# Nanobody variants against a DprA winged helix domain-containing protein

Target, a DprA winged helix domain-containing protein from Flavobacteriia (possibly a single domain of it): MLNPNLTAQEQSVLKAVQAEHLTSFEILKKVEDVSMILSLYNILDQLNNKGVIKSYMKQDLKYHYAA

Starting binder, a nanobody (VHH): QVQLQESGGGLVQPGSSLRLSCAASGFTFGSEASHWVRQAPGKGPEWVSIIWAVGGETNYATSVKGRFSISRDNPSKTLYLQMNSLRPEDSAVYYCARDLYGIRGGGGGHLYFDYRGQGTQVTVSS

The site is largely helical, with a hydrophobic patch around target Phe25, Leu28, Ile37 and Leu38 and a more polar stretch around target Tyr41, Asn42 and Asp45. Strand residues of the target, including Leu61, Lys62 and His64, complete it. The binder covers the hydrophobic patch mainly with framework Trp47 and CDR2, while CDR3 gathers around target Tyr41.

All structures and binding effects here are inferred by computation, not observed. Numbering runs sequentially along each chain and follows no antibody scheme. Each step alters the template, meaning the best binder so far.

## Step 1: phenylalanine in place of Asn59, serine in place of Tyr112

Introduced into the starting template, phenylalanine in place of Asn59 and serine in place of Tyr112 produce a predicted loss in binding. In CDR2, Asn59 rests on target Leu28 and hydrogen-bonds to the backbone of target Ser35 and Ile37. In CDR3, Tyr112 lies against target Tyr41 and hydrogen-bonds to target Asn42 and Asp45.

The variant cannot be placed reliably. Phenylalanine lacks the amide and serine lacks the reach, so either could be responsible, and neither is kept.

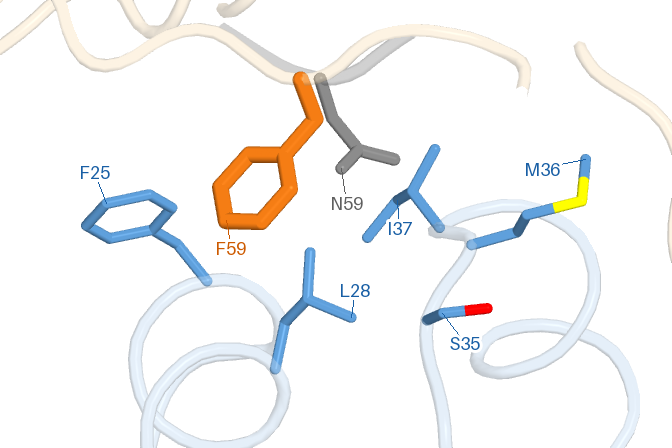
Phenylalanine (new, orange) in place of Asn59 (old, gray), with target Leu28, Ser35 and Ile37 among the residues in blue. In every panel, a dashed line is a polar contact in that particular model; the text follows the consensus of the predictions, so the two can differ.

## Step 2: arginine in place of Gly109, isoleucine in place of Phe113

With arginine in place of Gly109 and isoleucine in place of Phe113, the complex is predicted to form more readily. Both lie in CDR3. Gly109 only grazes target Asp45, and arginine brushes target Asp45 and Gln46 just as lightly. Isoleucine takes over the hydrophobic contact of Phe113 with target Leu38.

A positive charge near the aspartate may help, as may a smaller side chain against the leucine, but this step cannot separate them. Both changes enter the template.

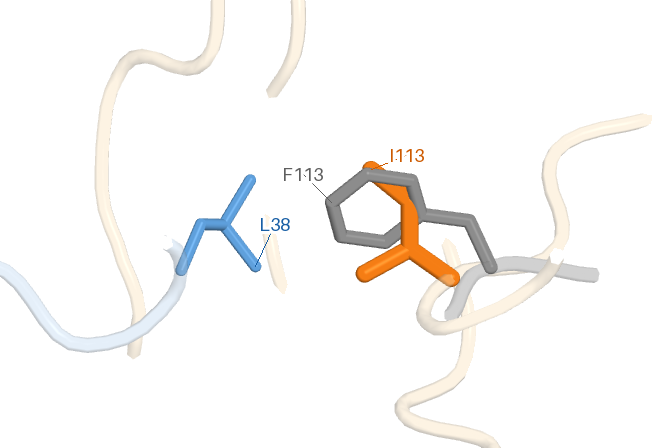
Isoleucine in place of Phe113, beside target Leu38.

## Step 3: leucine in place of Tyr101

If leucine were put in place of Tyr101, binding would probably be severely compromised. This CDR3 tyrosine sits against target Tyr41, Leu44 and Lys62, and its backbone hydrogen-bonds to that lysine. The variant has no dependable bound arrangement. Leucine is hydrophobic but shorter and not flat, so it plausibly fills the space poorly. Tyr101 stays.

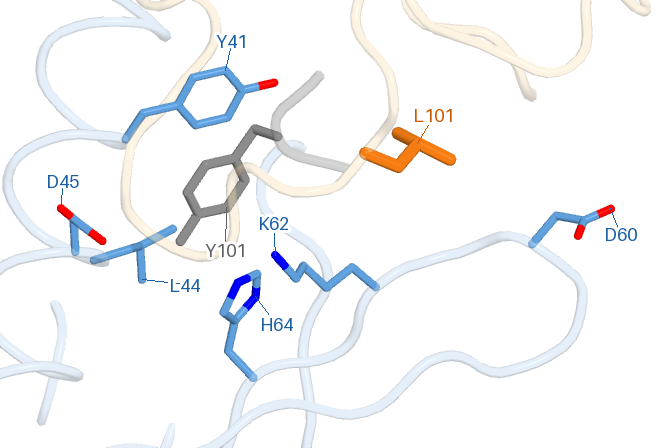
Leucine in place of Tyr101, overlaid on the template's pose, with target Tyr41, Leu44 and Lys62.

## Step 4: arginine in place of Asn59

Introduced into the template, arginine in place of Asn59 produces a large predicted loss in binding. The short asparagine amide bonds to the target backbone at Ser35 and Ile37, whereas the arginine's contacts are uncertain. A long, charged side chain probably cannot reproduce that close geometry, and the change is dropped.

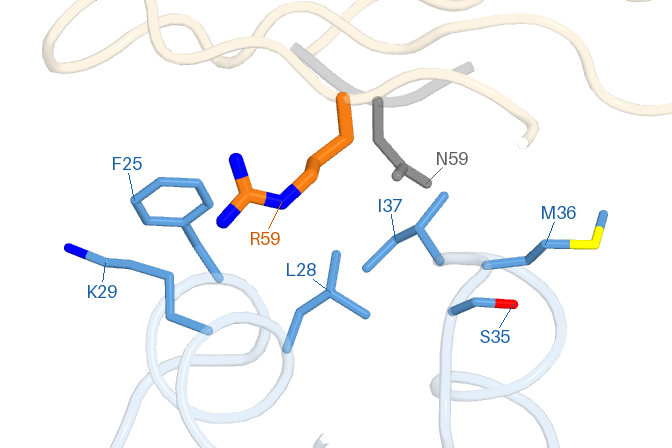
Arginine in place of Asn59, near target Leu28, Lys29, Ser35 and Ile37.

## Step 5: methionine in place of Ile50

With methionine in place of Ile50, the complex is expected to form far less readily. Both side chains reach from CDR2 to target Ile37, so the contacts do not explain the loss. One possibility is that branched isoleucine fits more snugly than the longer, flexible methionine. The template keeps Ile50.

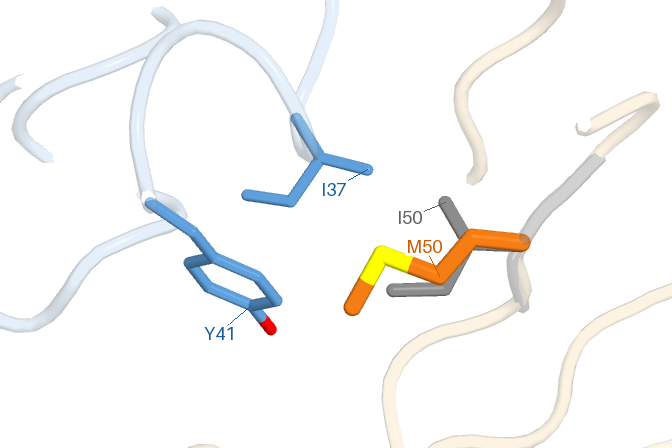
Methionine in place of Ile50, with target Ile37 and Tyr41.

## Step 6: phenylalanine in place of Tyr101

If phenylalanine stood in place of Tyr101 in this template, binding would probably be much weaker. The new ring still meets target Tyr41, Leu44 and Lys62, the backbone hydrogen bond survives, and target His64 also comes into contact. Only the hydroxyl is removed, and it has no steady target partner in this template, so the contacts leave the loss unexplained. The change is not kept.

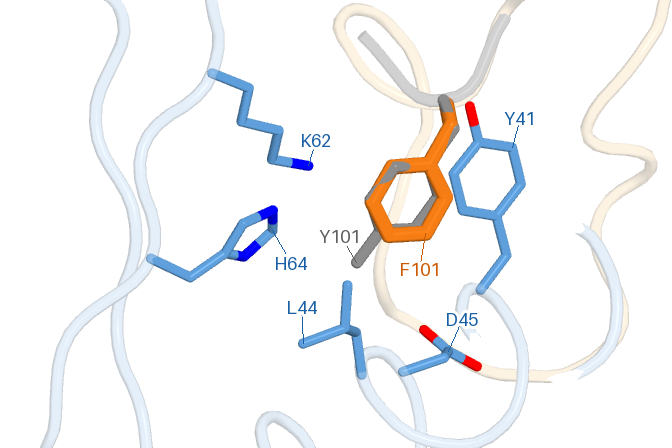
Phenylalanine in place of Tyr101, among target Tyr41, Leu44, Lys62 and His64.

## Step 7: leucine in place of Gly108

Placed in the template, leucine in place of Gly108 produces a large loss in computed binding. The glycine makes only glancing contact with target Asp45, yet the variant finds no convincing position on the target. CDR3 may need the small size or backbone freedom of glycine here, and Gly108 remains.

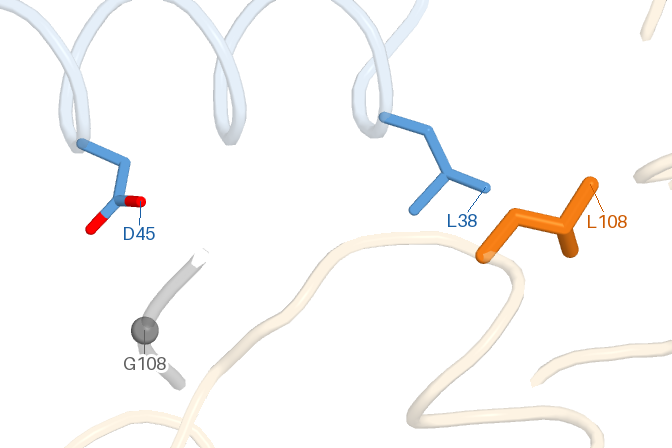
Leucine in place of Gly108, overlaid on the template's pose, with target Leu38 and Asp45.

## Step 8: arginine in place of Tyr101

With arginine in place of Tyr101, the modelled complex forms far less readily. How this variant would sit is unclear. It gives up the ring that lies against target Tyr41 and Leu44 and may bring a positive charge close to target Lys62, both plausible costs. The template is unchanged.

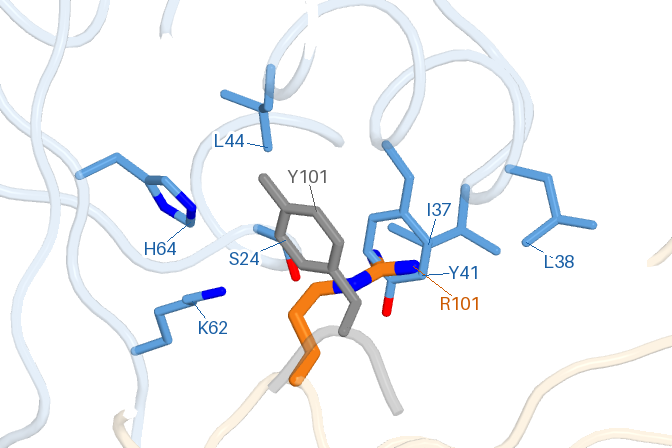
Arginine in place of Tyr101, overlaid on the template's pose, with target Tyr41, Leu44 and Lys62.

## Step 9: isoleucine in place of Tyr101

If isoleucine were used in place of Tyr101, binding would probably suffer badly. No trustworthy placement emerges. Isoleucine carries its bulk near the backbone and is unlikely to span target Tyr41, Leu44 and Lys62 as the ring does. As with leucine, hydrophobicity alone seems insufficient, and tyrosine is retained.

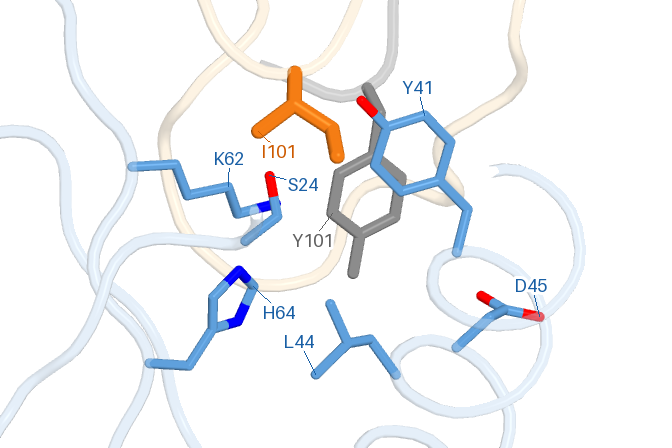
Isoleucine in place of Tyr101, with target Tyr41, Leu44 and Lys62.

## Step 10: tryptophan in place of both Glu57 and Tyr101

Introduced together, tryptophans in place of Glu57 and Tyr101 produce a large predicted loss in binding. In the template, Glu57 of CDR2 leans on target Phe25, and Tyr101 fits against target Tyr41, Leu44 and Lys62. The new contacts cannot be assigned. A bulky indole could crowd either spot, so neither change takes the blame alone, and both are discarded.

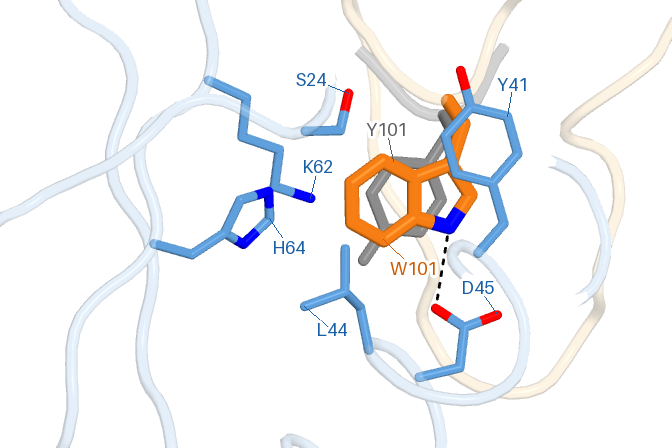
Tryptophan in place of Tyr101, with target Tyr41, Leu44, Lys62 and His64.

## Step 11: tyrosine in place of Gly108

With tyrosine in place of Gly108, the complex is predicted to form less readily. The glycine's faint contact with target Asp45 disappears, and the ring finds no lasting partner on the target. The loss is milder than with leucine, but again suggests that a large side chain burdens the loop for no return. Gly108 stays.

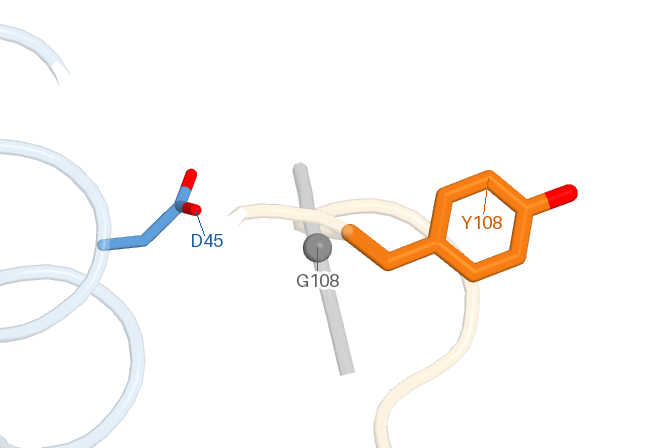
Tyrosine in place of Gly108, with target Asp45.

## Step 12: asparagine in place of Tyr101

If asparagine were put in place of Tyr101, binding would probably be greatly reduced. The bound arrangement is left unresolved. A small polar amide offers little surface to target Tyr41 and Leu44, which likely makes it a poor substitute for the ring. The change is set aside.

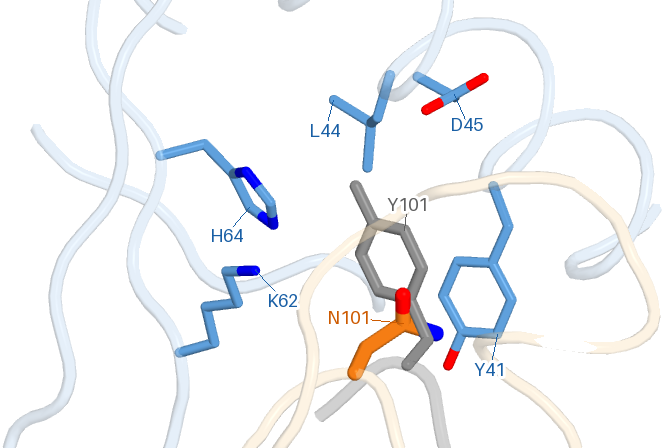
Asparagine in place of Tyr101, with target Tyr41, Leu44 and Lys62.

## Step 13: aspartate in place of Tyr101

Introduced into the template, aspartate in place of Tyr101 produces a steep fall in predicted binding. Aspartate could in principle pair with target Lys62, but no reliable structure supports this. It removes the aromatic surface and may put a negative charge near target Leu44 and Asp45, neither a welcoming neighbour. The template stands.

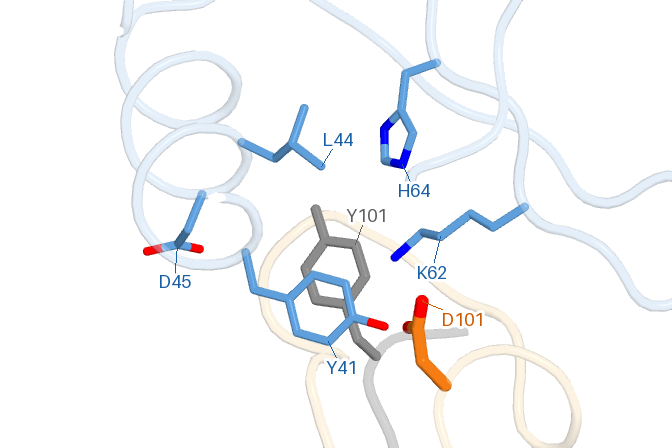
Aspartate in place of Tyr101, with target Tyr41, Leu44, Asp45 and Lys62.

## Step 14: lysine in place of Arg109

With lysine in place of Arg109, the complex is expected to form far less readily. Arginine only skims target Asp45 and Gln46, and the lysine variant cannot be positioned with any certainty. Such light contacts do not account for so large a loss. Since both residues are positive, charge alone appears not to be enough, and Arg109 is kept.

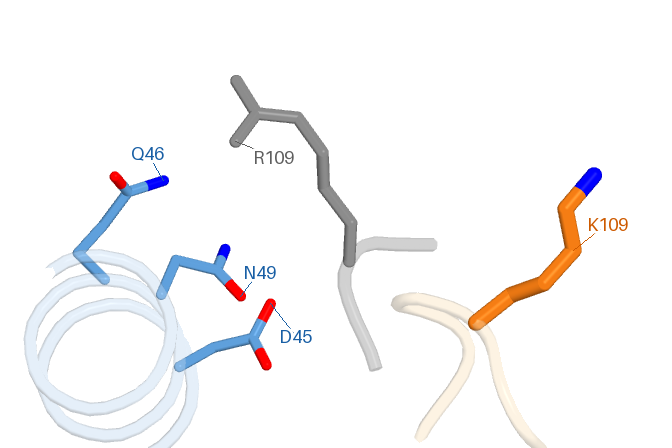
Lysine in place of Arg109, overlaid on the template's pose, with target Asp45, Gln46 and Asn49.

## Step 15: leucine in place of Gly102

If leucine were put in place of Gly102, binding would probably be improved. The CDR3 glycine lies at the fringe of target Met57, Asp60 and Lys62, whereas leucine settles against target Tyr41. Further along the loop, binder Arg104 gains a salt bridge with target Asp45.

The benefit may come from added hydrophobic cover on the target's ring, from a shift in the loop, or from both. Leu102 joins the template.

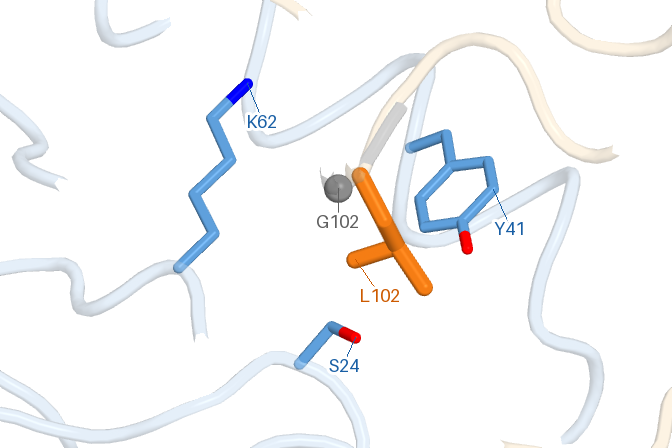
Leucine in place of Gly102, with target Ser24, Tyr41 and Lys62.

## Step 16: phenylalanine in place of both Tyr101 and Ile113

Introduced into the new template, phenylalanines in place of Tyr101 and Ile113 produce essentially no net change in predicted binding. Tyr101 hydrogen-bonds to target His64 in this template. Phe101 rests against that histidine instead and keeps the tyrosine's other contacts. Position 113 meets target Leu38 either way, while the backbone of binder Gly108 loses a hydrogen bond to target Asn49.

Phe101 is costly in step 6, so its effect seems to depend on context, perhaps on Leu102, Phe113 or both. Neither change is carried forward.

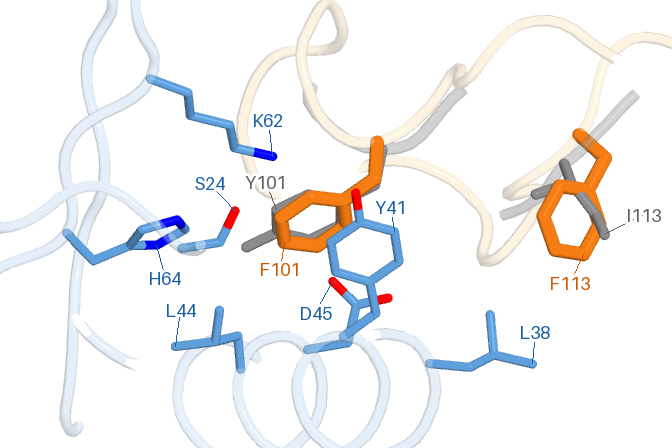
Phenylalanines in place of Tyr101 and Ile113, with target Leu38, Tyr41, Lys62 and His64.

## Step 17: leucine in place of His35

With leucine in place of His35, the modelled complex forms far less readily. This CDR1 histidine has only marginal contact with target Ile37 and Leu38, and the variant has no well-defined fit. Leucine might seem to suit such neighbours, so the contacts offer no explanation. His35, which is retained, may instead support the binder's own loops.

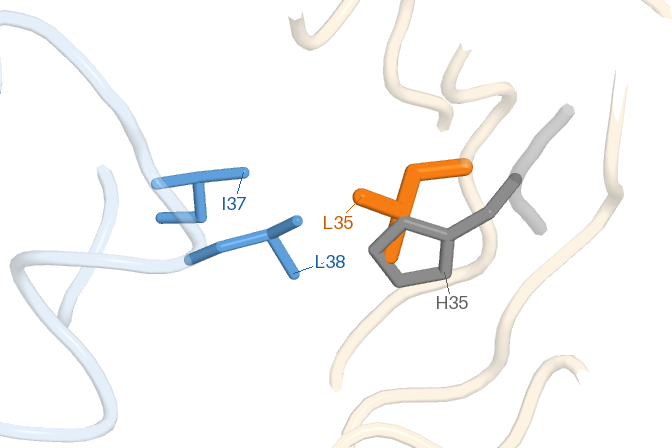
Leucine in place of His35, with target Ile37 and Leu38.

## Step 18: leucine in place of Tyr101, alongside Leu102

If leucine were put in place of Tyr101 in the present template, binding would probably be severely compromised. The variant's placement is again doubtful. Leucine can supply neither a flat ring against target Tyr41 nor the hydrogen bond to target His64, and the neighbouring Leu102 apparently does not compensate. Tyr101 remains.

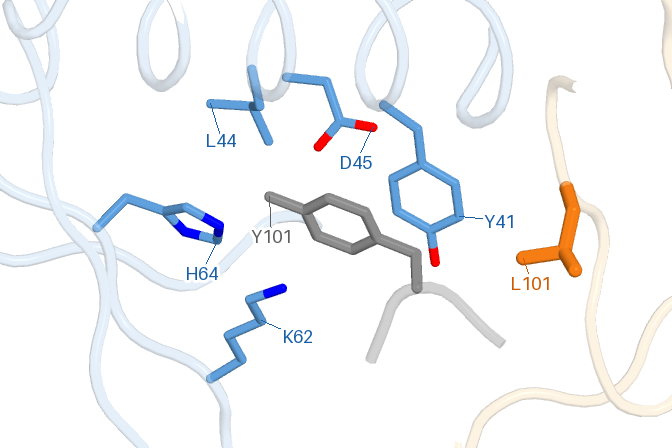
Leucine in place of Tyr101, overlaid on the template's pose, with target Tyr41, Leu44 and His64.

## Step 19: glycine in place of His110

Introduced into the template, glycine in place of His110 produces a predicted gain in binding. The histidine has no persistent target contact, and glycine just brushes target Asp45. The larger differences lie elsewhere in CDR3. The backbone of Gly106 gains a hydrogen bond to target Lys62, that of Gly108 switches its bond from target Asn49 to Asp45, and Arg104 loses its salt bridge to that aspartate.

Glycine may free the loop to lay its backbone more favorably on the target. The change is kept.

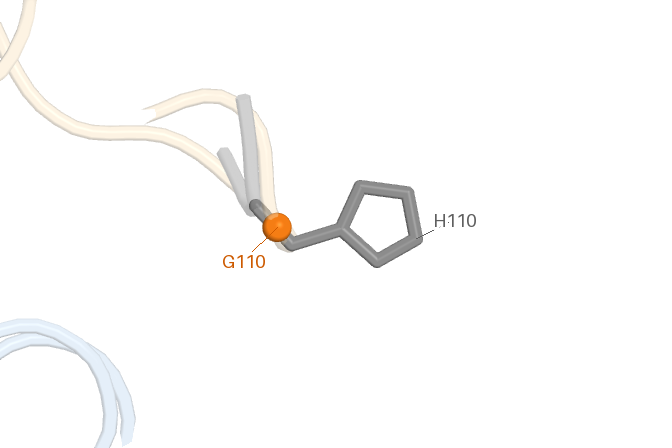
Glycine in place of His110, with no target residue near enough to be drawn.

## The resulting design

The best design overall carries Leu102, Arg109, Gly110 and Ile113, all in CDR3. It is predicted to bind far better than the start, and its interface is modelled with confidence.

Its sequence: QVQLQESGGGLVQPGSSLRLSCAASGFTFGSEASHWVRQAPGKGPEWVSIIWAVGGETNYATSVKGRFSISRDNPSKTLYLQMNSLRPEDSAVYYCARDLYLIRGGGGRGLYIDYRGQGTQVTVSS

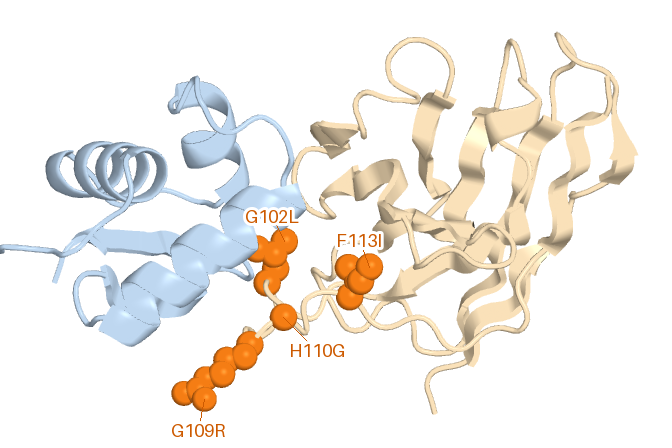
The whole complex, with the target pale blue, the binder pale orange and side chains that differ from the start as orange spheres.

## What this target wants from a binder

On the hydrophobic patch, the predictions favor close-fitting nonpolar side chains: Trp47 over target Met36, Ile37 and Leu38, Ile50 on target Ile37, Trp52 on target Phe25 and Ile37, and isoleucine or possibly phenylalanine at 113 on target Leu38. Beside them, the short amide of Asn59 suits the exposed target backbone.

Around target Tyr41, they favor tyrosine at binder position 101 and leucine at 102. Asp99 hydrogen-bonds to target Tyr41, and Tyr112 to target Asn42 and Asp45. The case for Trp47, Trp52, Asp99 and Tyr112 rests on modelled contacts, since none is varied alone. In the middle of CDR3, the predictions prefer glycines at 108 and 110 with arginine between them.

They disfavor non-aromatic residues at binder position 101, where even phenylalanine is tolerated in only one setting. They also argue against bulky residues at 59 and 108, and against seemingly mild changes such as methionine at 50, lysine at 109 and leucine at 35.